# Mutating a nanobody against a DUF982 domain protein

Target, a DUF982 domain-containing protein from Phyllobacteriaceae: MDTTAFRISVRLSLGGDVVEVDTLNEAAEFLRHWPAARRGPVYTCALKGCEAALGGTMKVEDARRAFESFARITGILVNSRRIAVGPGATGLSFPGTAVRH

Starting nanobody (VHH): QVQLVESGGGSVQAGGSLRLSCVASGDTSSIYAMGWFRQAPGKEREGVAALRKSDGSTYYADSVKGRFTVSLDNAKNTVYLQMNSLKPEDTALYYCAATPFKIISGFGEAFASYWGQGTQVTVSA

Modelled complex:
């Protein structure tokens, strides 16, 4: 398996949890667990982007941007310009996310 | 694929101790973190304890801090939950869970890819 690291990590917030996605394989794994009823055009673009990059026909950065766009549009992207979970943070960066504090 | 099997549940009187085990098999090199969740009848499932494999750091729910300890035996791919000073409110079905994702905040329930079938813990007054 050829795992390719993202140049810039993508952070996701869901159900009060925050994760960091650093590789094409991690992004693809996340997408495989995304609910089928919510698999629209942006999901398809992100999955195809990740698959193409894993197959060597797309740049890793382009797949990362497609995955980031998916996260932004579905409302789970953590704002990269704000440390949402570090010391002193008041909560996650996405409004309306059900997070402690 | 990863398979998780819990064991060690049972009945104990309040103030007693139990040790839960969760053996992971399959593609265990992909696991980033493992943890324990519990669900009492009529309640939502909640995080209890978690351990990050990369640095051994641990996280606990406030309700169990000082009483429960999560640990990992890497050689056996087994995570343990030592439960001391048990209370009737600890009665629940306990689940082991694992995630390939790098959890930064929370217990990782929303990102847990793998779950055990659960082991019952019953604490009588």
């Amino acid at each position: 398996m050829d795992t390719t690291a993202f140049r810039i990590s993508v952070r996701l917030s869901l159900g009060g949890d925050v994760v960091e996605v650093d590789t094409l394989n991690e992004a693809a794994e996340f997408l495989r667990h995304w609910p089928a009823a919510r698999r629209g055009p942006v999901y398809t673009c992100a999955l195809k982007g990740c698959e193409a990059a894993l197959g060597g026909t797309m740049k890793v950065e382009d797949a990362r941007r497609a995955f980031e766009s998916f996260a932004r549009i579905t409302g789970i992207l953590v704002n990269s310009r704000r440390i949402a979970v570090g010391p002193g943070a008041t909560g996650l960066s996405f409004p309306g996310t059900a997070v402690r504090h | 694929q990863v398979q998780l099997v819990e064991s060690g549940g049972g009945s104990v009187q309040a103030g007693g101790s139990l040790r839960l085990s969760c053996v992971a098999s399959g593609d265990t090199s992909s696991i980033y973190a493992m943890g324990w969740f519990r669900q009492a009848p009529g309640k939502e499932r909640e995080g209890v304890a978690a351990l990050r494999k990369s640095d051994g750091s641990t996280y606990y729910a406030d309700s169990v801090k000082g009483r429960f300890t999560v640990s990992l035996d890497n050689a056996k791919n087994t995570v343990y939950l030592q439960m001391n000073s048990l209370k009737p409110e600890d009665t629940a079905l306990y689940y082991c869970a694992a995630t390939p994702f790098k959890i930064i905040s929370g217990f990782g329930e929303a990102f847990a890819s793998y779950w055990g079938q659960g082991t019952q813990v019953t604490v009588s007054a």

The starting binder met the target through CDR3. This loop paired with the edge of a target strand at Val18 and Glu20, covered a hydrophobic patch around Leu14, Val19 and Phe30, and reached a helix carrying Glu29 and His33. Numbering is sequential along each chain, not by an antibody scheme.

All structures here were modeled, so every binding effect is a prediction, not a measurement. Each step mutated the baseline, the best binder up to that point, and was compared with it.

## CDR3 across the strand and helix

In step 1, the binder carrying lysine 102 to arginine and phenylalanine 107 to isoleucine showed essentially no change in predicted affinity. Arg102 kept lysine's salt bridge to target Asp22 and added one to Glu20, while Ile107 preserved the backbone hydrogen bond to Asp17. Binder Ile104 lost touch with target Arg11. Neither mutation was kept.

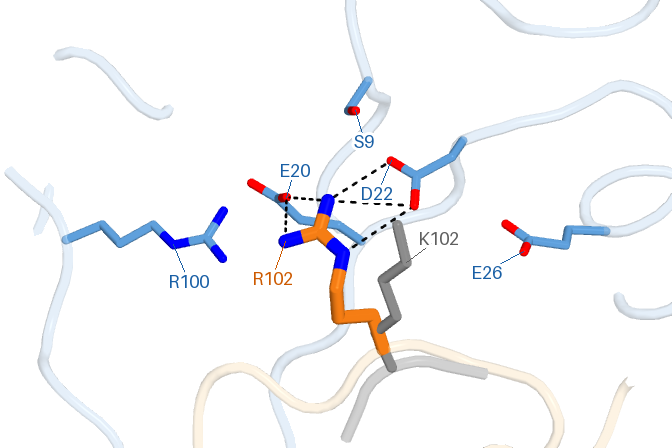
Lysine 102 to arginine near target Glu20, Asp22 and Glu26, with the old side chain gray, the new one orange and target residues blue. These views use one predicted model apiece and draw its polar contacts as dashes; the text follows the consensus of the predictions, so the two can differ.

With alanine 110 to serine and serine 113 to leucine in place in step 2, the target was predicted to be engaged better than by the baseline. The Ser110 hydroxyl added hydrogen bonds to target Asp17 and the Leu14 backbone. Leu113 lay against both Glu29 and His33 on the helix, where serine had reached only His33. The binder repositioned, giving up the salt bridge from its Lys102 to Asp22. Either mutation could explain the gain, and both entered the baseline.

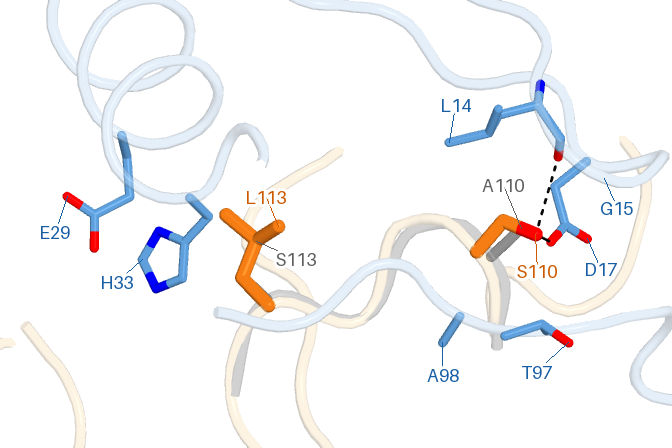
Alanine 110 to serine and serine 113 to leucine near target Leu14, Asp17, Glu29 and His33, with the old binder laid onto the new pose.

For step 3, phenylalanine 101 to leucine with leucine 113 to glycine, predicted binding got worse. Leu101 still touched target Val19, Glu26 and Phe30 but no longer Val21. Gly113 offered only a backbone hydrogen bond to His33, and binder Tyr114 lost Glu29 as the complex rearranged. The smaller residues probably covered this surface less well. Both were dropped.

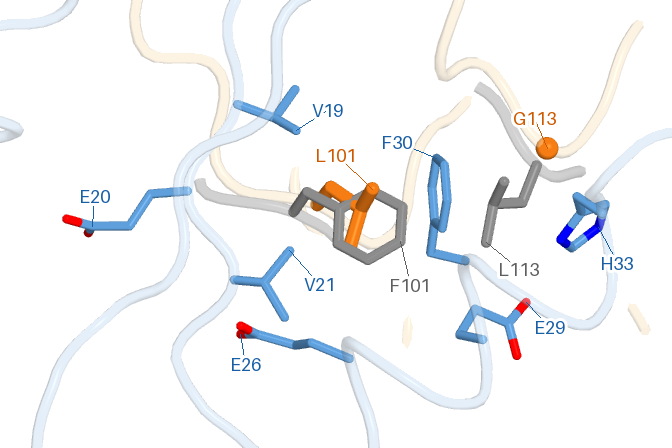
Phenylalanine 101 to leucine and leucine 113 to glycine among target Val19, Val21, Glu29, Phe30 and His33.

## The patch around target Leu14 and Val19

In step 4, the binder carrying phenylalanine 111 to tyrosine showed a large loss of predicted affinity. Phenylalanine had nestled among target Leu12, Ser13, Leu14, Asp17, Val19 and Phe30. Tyrosine hydrogen-bonded to the Leu14 backbone but withdrew from Leu12 and Ser13, and binder Ser110 lost its side-chain hydrogen bonds in the altered pose. The hydroxyl seemed a poor fit for this mostly nonpolar patch, and Phe111 stayed.

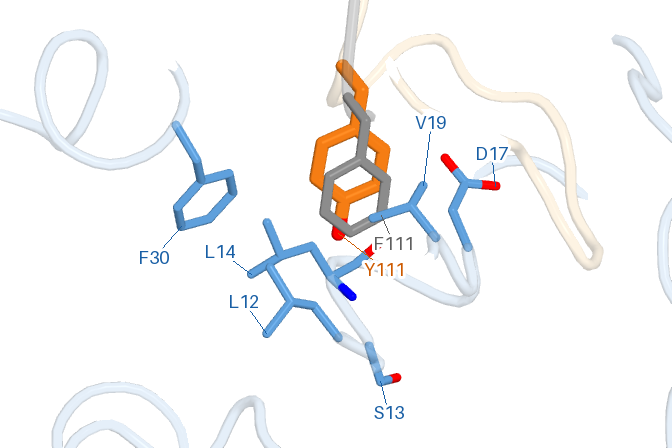
Phenylalanine 111 to tyrosine beside target Leu12, Leu14, Val19 and Phe30.

With glycine 106 to glutamate and phenylalanine 111 to histidine in step 5, the target was predicted to be engaged far worse. Modeling could not place the binder reliably, leaving no new contacts to interpret. Gly106 had grazed target Gly16 and Asp17, so glutamate may have met a like charge, while histidine made position 111 more polar. The effects could not be separated, and the pair was discarded.

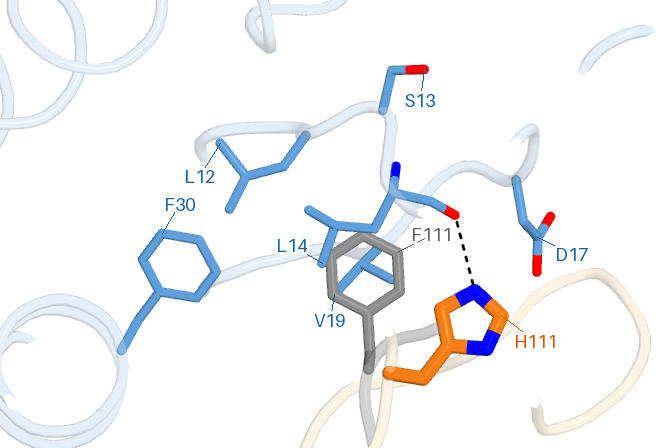
Phenylalanine 111 to histidine, shown with target Leu12, Leu14, Val19 and Phe30.

When it came to step 6, phenylalanine 111 to valine, predicted binding improved. Valine touched only target Asp17 and Val19, and binder residues 107, 109 and 110 lost hydrogen bonds. However, the binder settled differently: its Ser105 side chain bonded to the target's Val18 backbone, and Ala50 in CDR2 met target Phe94. A compact nonpolar residue apparently allowed a better overall fit despite making less contact itself. Val111 joined the baseline.

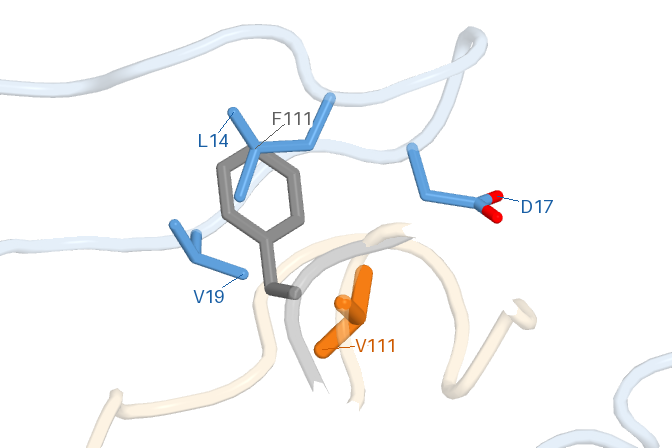
Phenylalanine 111 to valine near target Leu14, Asp17 and Val19, with the old binder laid onto the new pose.

## The strand edge and its neighbors

In step 7, the binder carrying leucine 51 to phenylalanine and lysine 102 to arginine showed a gain in predicted affinity. Position 51, in CDR2, had no consistent target contact before or after. Arg102 retained the backbone pairing with target Glu20 and formed salt bridges to Glu20 and Asp22, which lysine lacked in this baseline. Its broad guanidinium group suited that acidic pair, but arginine had brought no net gain in step 1, and Phe51 may have helped indirectly. Both were carried forward.

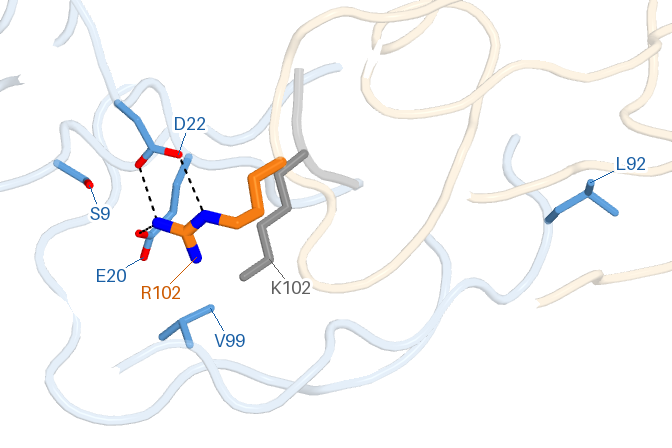
Lysine 102 to arginine beside target Ser9, Glu20 and Asp22.

With isoleucine 103 to valine and tyrosine 114 to leucine in step 8, modeled engagement was far worse than the baseline's. Tyr114 had hydrogen-bonded to target Glu29 and rested against His33, whereas leucine made no lasting contact. Val103 touched target Leu92 instead of Phe94, and in the new pose binder Tyr59 also left Phe94. Weakened support on both the helix and the loop was a plausible cause. Neither mutation stayed.

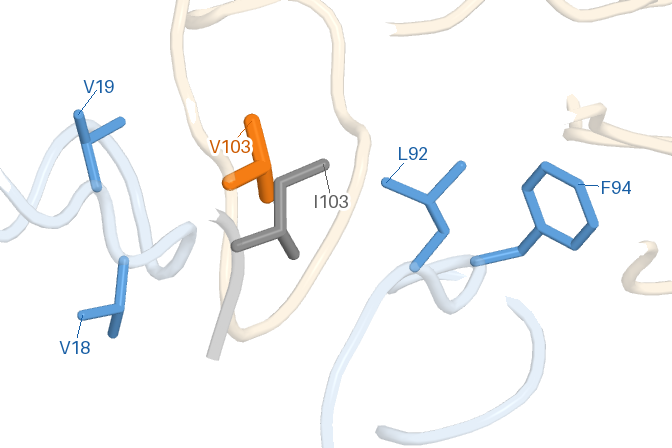
Isoleucine 103 to valine near target Val18, Val19, Leu92 and Phe94.

For step 9, isoleucine 104 to serine with serine 105 to phenylalanine, predicted binding got much worse. Ser104 hydrogen-bonded to target Glu20 but gave up isoleucine's contact with Val19. Phe105 leaned on Val18, without serine's side-chain bond to that residue's backbone or its backbone pairing with Phe94. Binder Arg102 also lost its Glu20 salt bridge. The strand edge appeared to prefer the original order, nonpolar then small and polar, which was retained.

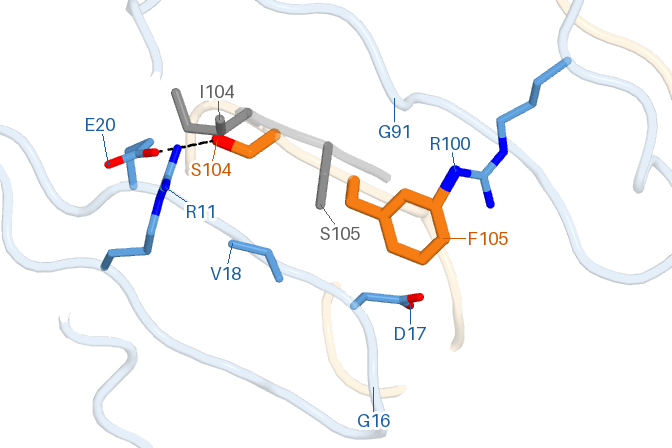
Isoleucine 104 to serine and serine 105 to phenylalanine along target Asp17, Val18 and Glu20.

In step 10, the binder carrying isoleucine 104 to threonine and valine 111 to phenylalanine showed a loss of predicted affinity. Thr104 hydrogen-bonded to the target's Val18 backbone but lost the nonpolar contacts along Val18 to Glu20. Phe111 recovered its broad patch, yet the binder moved, breaking the Ser105 side-chain bond to Val18 and the Arg102 salt bridge to Glu20. This agreed with step 6, although threonine may have shared the cost. The baseline stood.

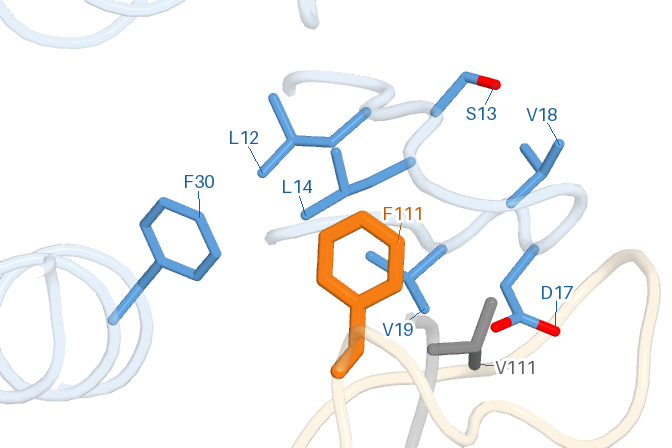
Valine 111 to phenylalanine among target Leu12, Leu14, Val19 and Phe30.

## CDR2, CDR3 and the target's Phe94 loop

With tyrosine 59 to asparagine in step 11, the target was predicted to be engaged about as well as by the baseline. This CDR2 position traded ring contact with target Phe94 for a hydrogen bond to the Ser93 backbone. The exchange seemed roughly even, and Tyr59 was retained.

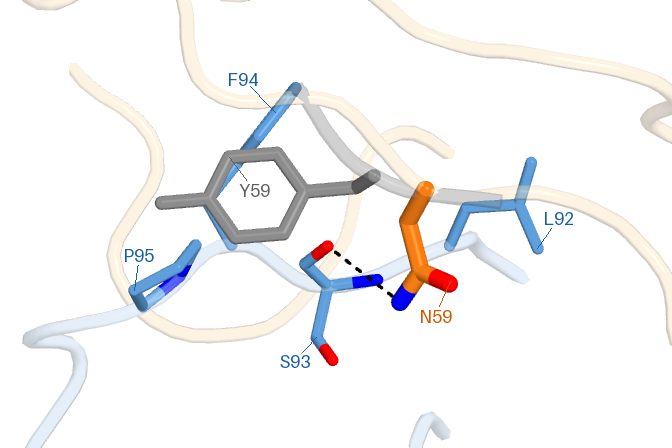
Tyrosine 59 to asparagine beside target Ser93, Phe94 and Pro95.

As for step 12, arginine 102 to lysine with leucine 113 to serine, predicted binding declined. Lys102 formed salt bridges with target Asp22 and Glu26 rather than Glu20 and Asp22, and Ser113 kept His33 but lost Glu29. As the binder moved, its Phe101 left Val21 and Glu26, and its Ile104 left Val19. Poorer nonpolar coverage may have mattered, since the positive charge remained. Both reversions were dropped.

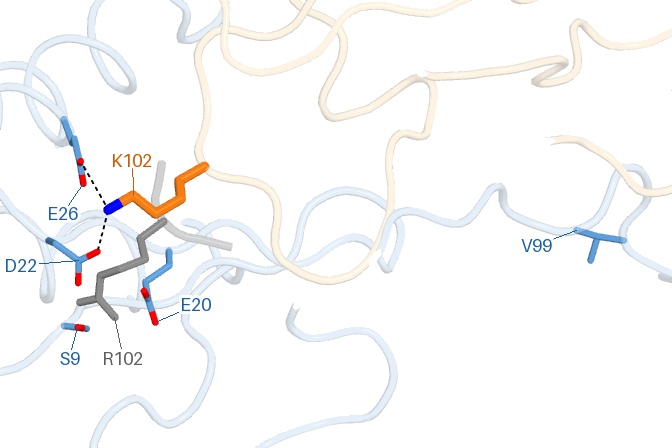
Arginine 102 to lysine near target Glu20, Asp22 and Glu26.

In step 13, the binder carrying phenylalanine 101 to methionine and glycine 108 to phenylalanine showed a large drop in predicted affinity. Met101 held target Val19 and Phe30 but not Val21 or Glu26. Phe108 lost glycine's backbone hydrogen bond to Asp17 and only brushed Asp17 and Phe94. Neighboring binder residues gained hydrogen bonds, but Ser105 lost its side-chain bond to Val18. Reduced coverage, a distorted loop or both could have been responsible, and the pair was set aside.

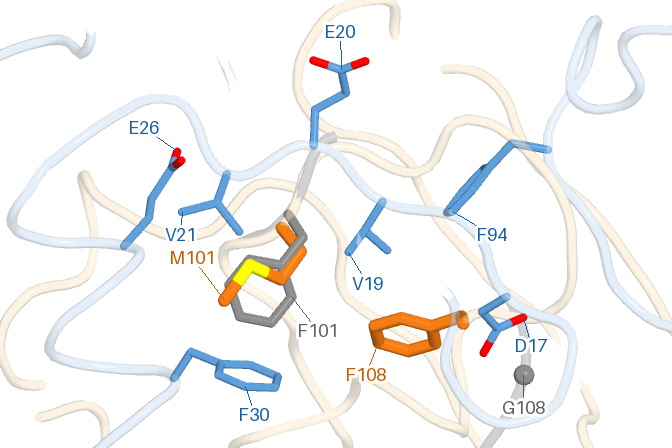
Phenylalanine 101 to methionine and glycine 108 to phenylalanine near target Asp17, Val19, Val21, Phe30 and Phe94.

With arginine 102 to isoleucine and serine 105 to methionine in step 14, predicted engagement was far worse. Both positions kept their backbone pairing with the target strand. However, Ile102 could not form salt bridges with Glu20 and Asp22, and Met105 lost serine's bonds to Phe94 and from its hydroxyl to Val18. Nonpolar side chains seemed unable to replace these polar links. Neither was kept.

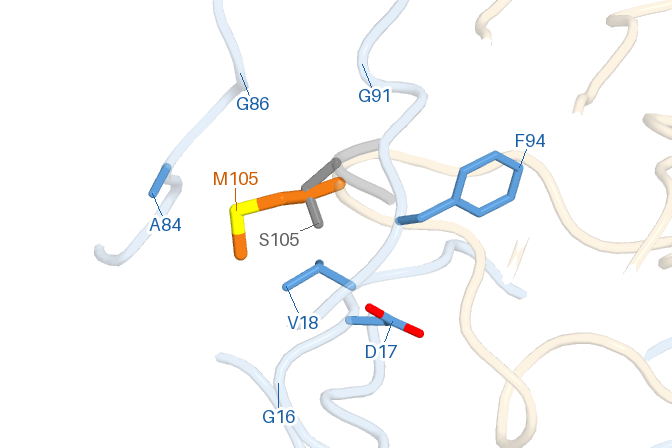
Serine 105 to methionine near target Asp17, Val18 and Phe94.

When it came to step 15, alanine 50 to valine with serine 110 to threonine, predicted binding got worse. Val50 reached target Leu92 as well as Phe94, and Thr110 added a hydrogen bond to the Leu14 backbone. Binder Ser105 lost its side-chain bond to Val18, but the contacts, mostly gains, did not clearly explain the result. The baseline was unchanged.

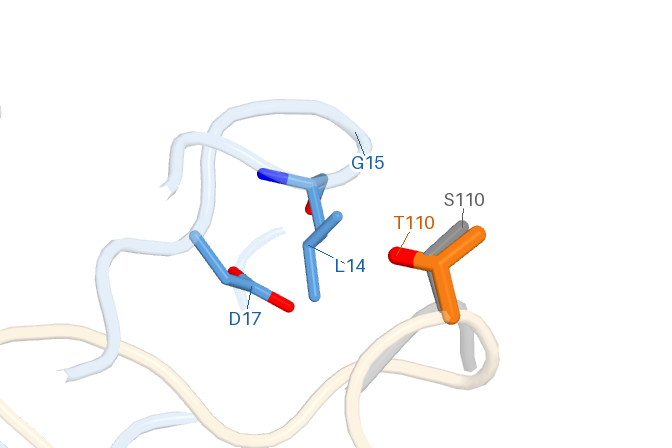
Serine 110 to threonine beside target Leu14, Gly15 and Asp17.

In step 16, the binder carrying glycine 106 to tyrosine showed a large loss of predicted affinity. Glycine had lightly touched target Asp17, Leu92 and Phe94, whereas tyrosine lay against Ser93. Those contacts explained little. The loop may have needed glycine's small size or backbone freedom, which would also fit step 5. Tyr106 was discarded.

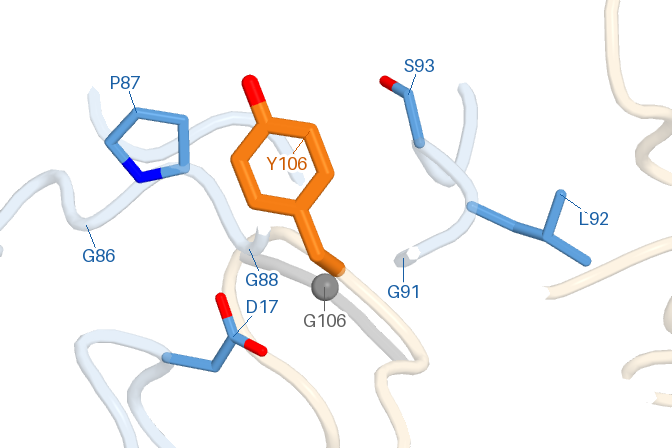
Glycine 106 to tyrosine near target Asp17, Gly91, Leu92 and Ser93.

## The resulting interface

The best design came from step 7 and carried Phe51, Arg102, Ser110, Val111 and Leu113. It was predicted to bind far better than the starting nanobody, with a confidently modeled interface.

Its sequence: QVQLVESGGGSVQAGGSLRLSCVASGDTSSIYAMGWFRQAPGKEREGVAAFRKSDGSTYYADSVKGRFTVSLDNAKNTVYLQMNSLKPEDTALYYCAATPFRIISGFGESVALYWGQGTQVTVSA

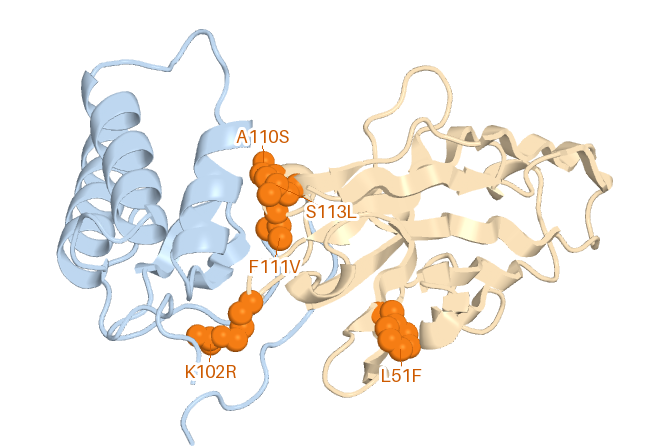
The final complex, with the target pale blue, the binder pale orange and side chains that differ from the start as orange spheres.

The predictions favored a CDR3 paired through its backbone with target Val18 and Glu20. Along that edge, they favored Phe101 over target Val19, Val21 and Phe30, Arg102 facing Glu20 and Asp22, nonpolar Ile104, and a small hydroxyl-bearing Ser105. Binder Ser110 and compact Val111 suited the patch around target Leu14 and Val19, while Leu113 and Tyr114 covered Glu29 and His33 on the helix. Binder Ile103, Phe107 and CDR2 gathered around target Phe94, with position 59 accepting tyrosine or asparagine.

Single mutations supported valine over the aromatic rings at 111, especially tyrosine, and glycine over tyrosine at 106. The other preferences came from paired mutations and were less certain. On that evidence, the predictions favored avoiding bulk at 105 and 108, polar residues at 104, loss of the positive charge at 102, and smaller side chains at 101, 113 and 114.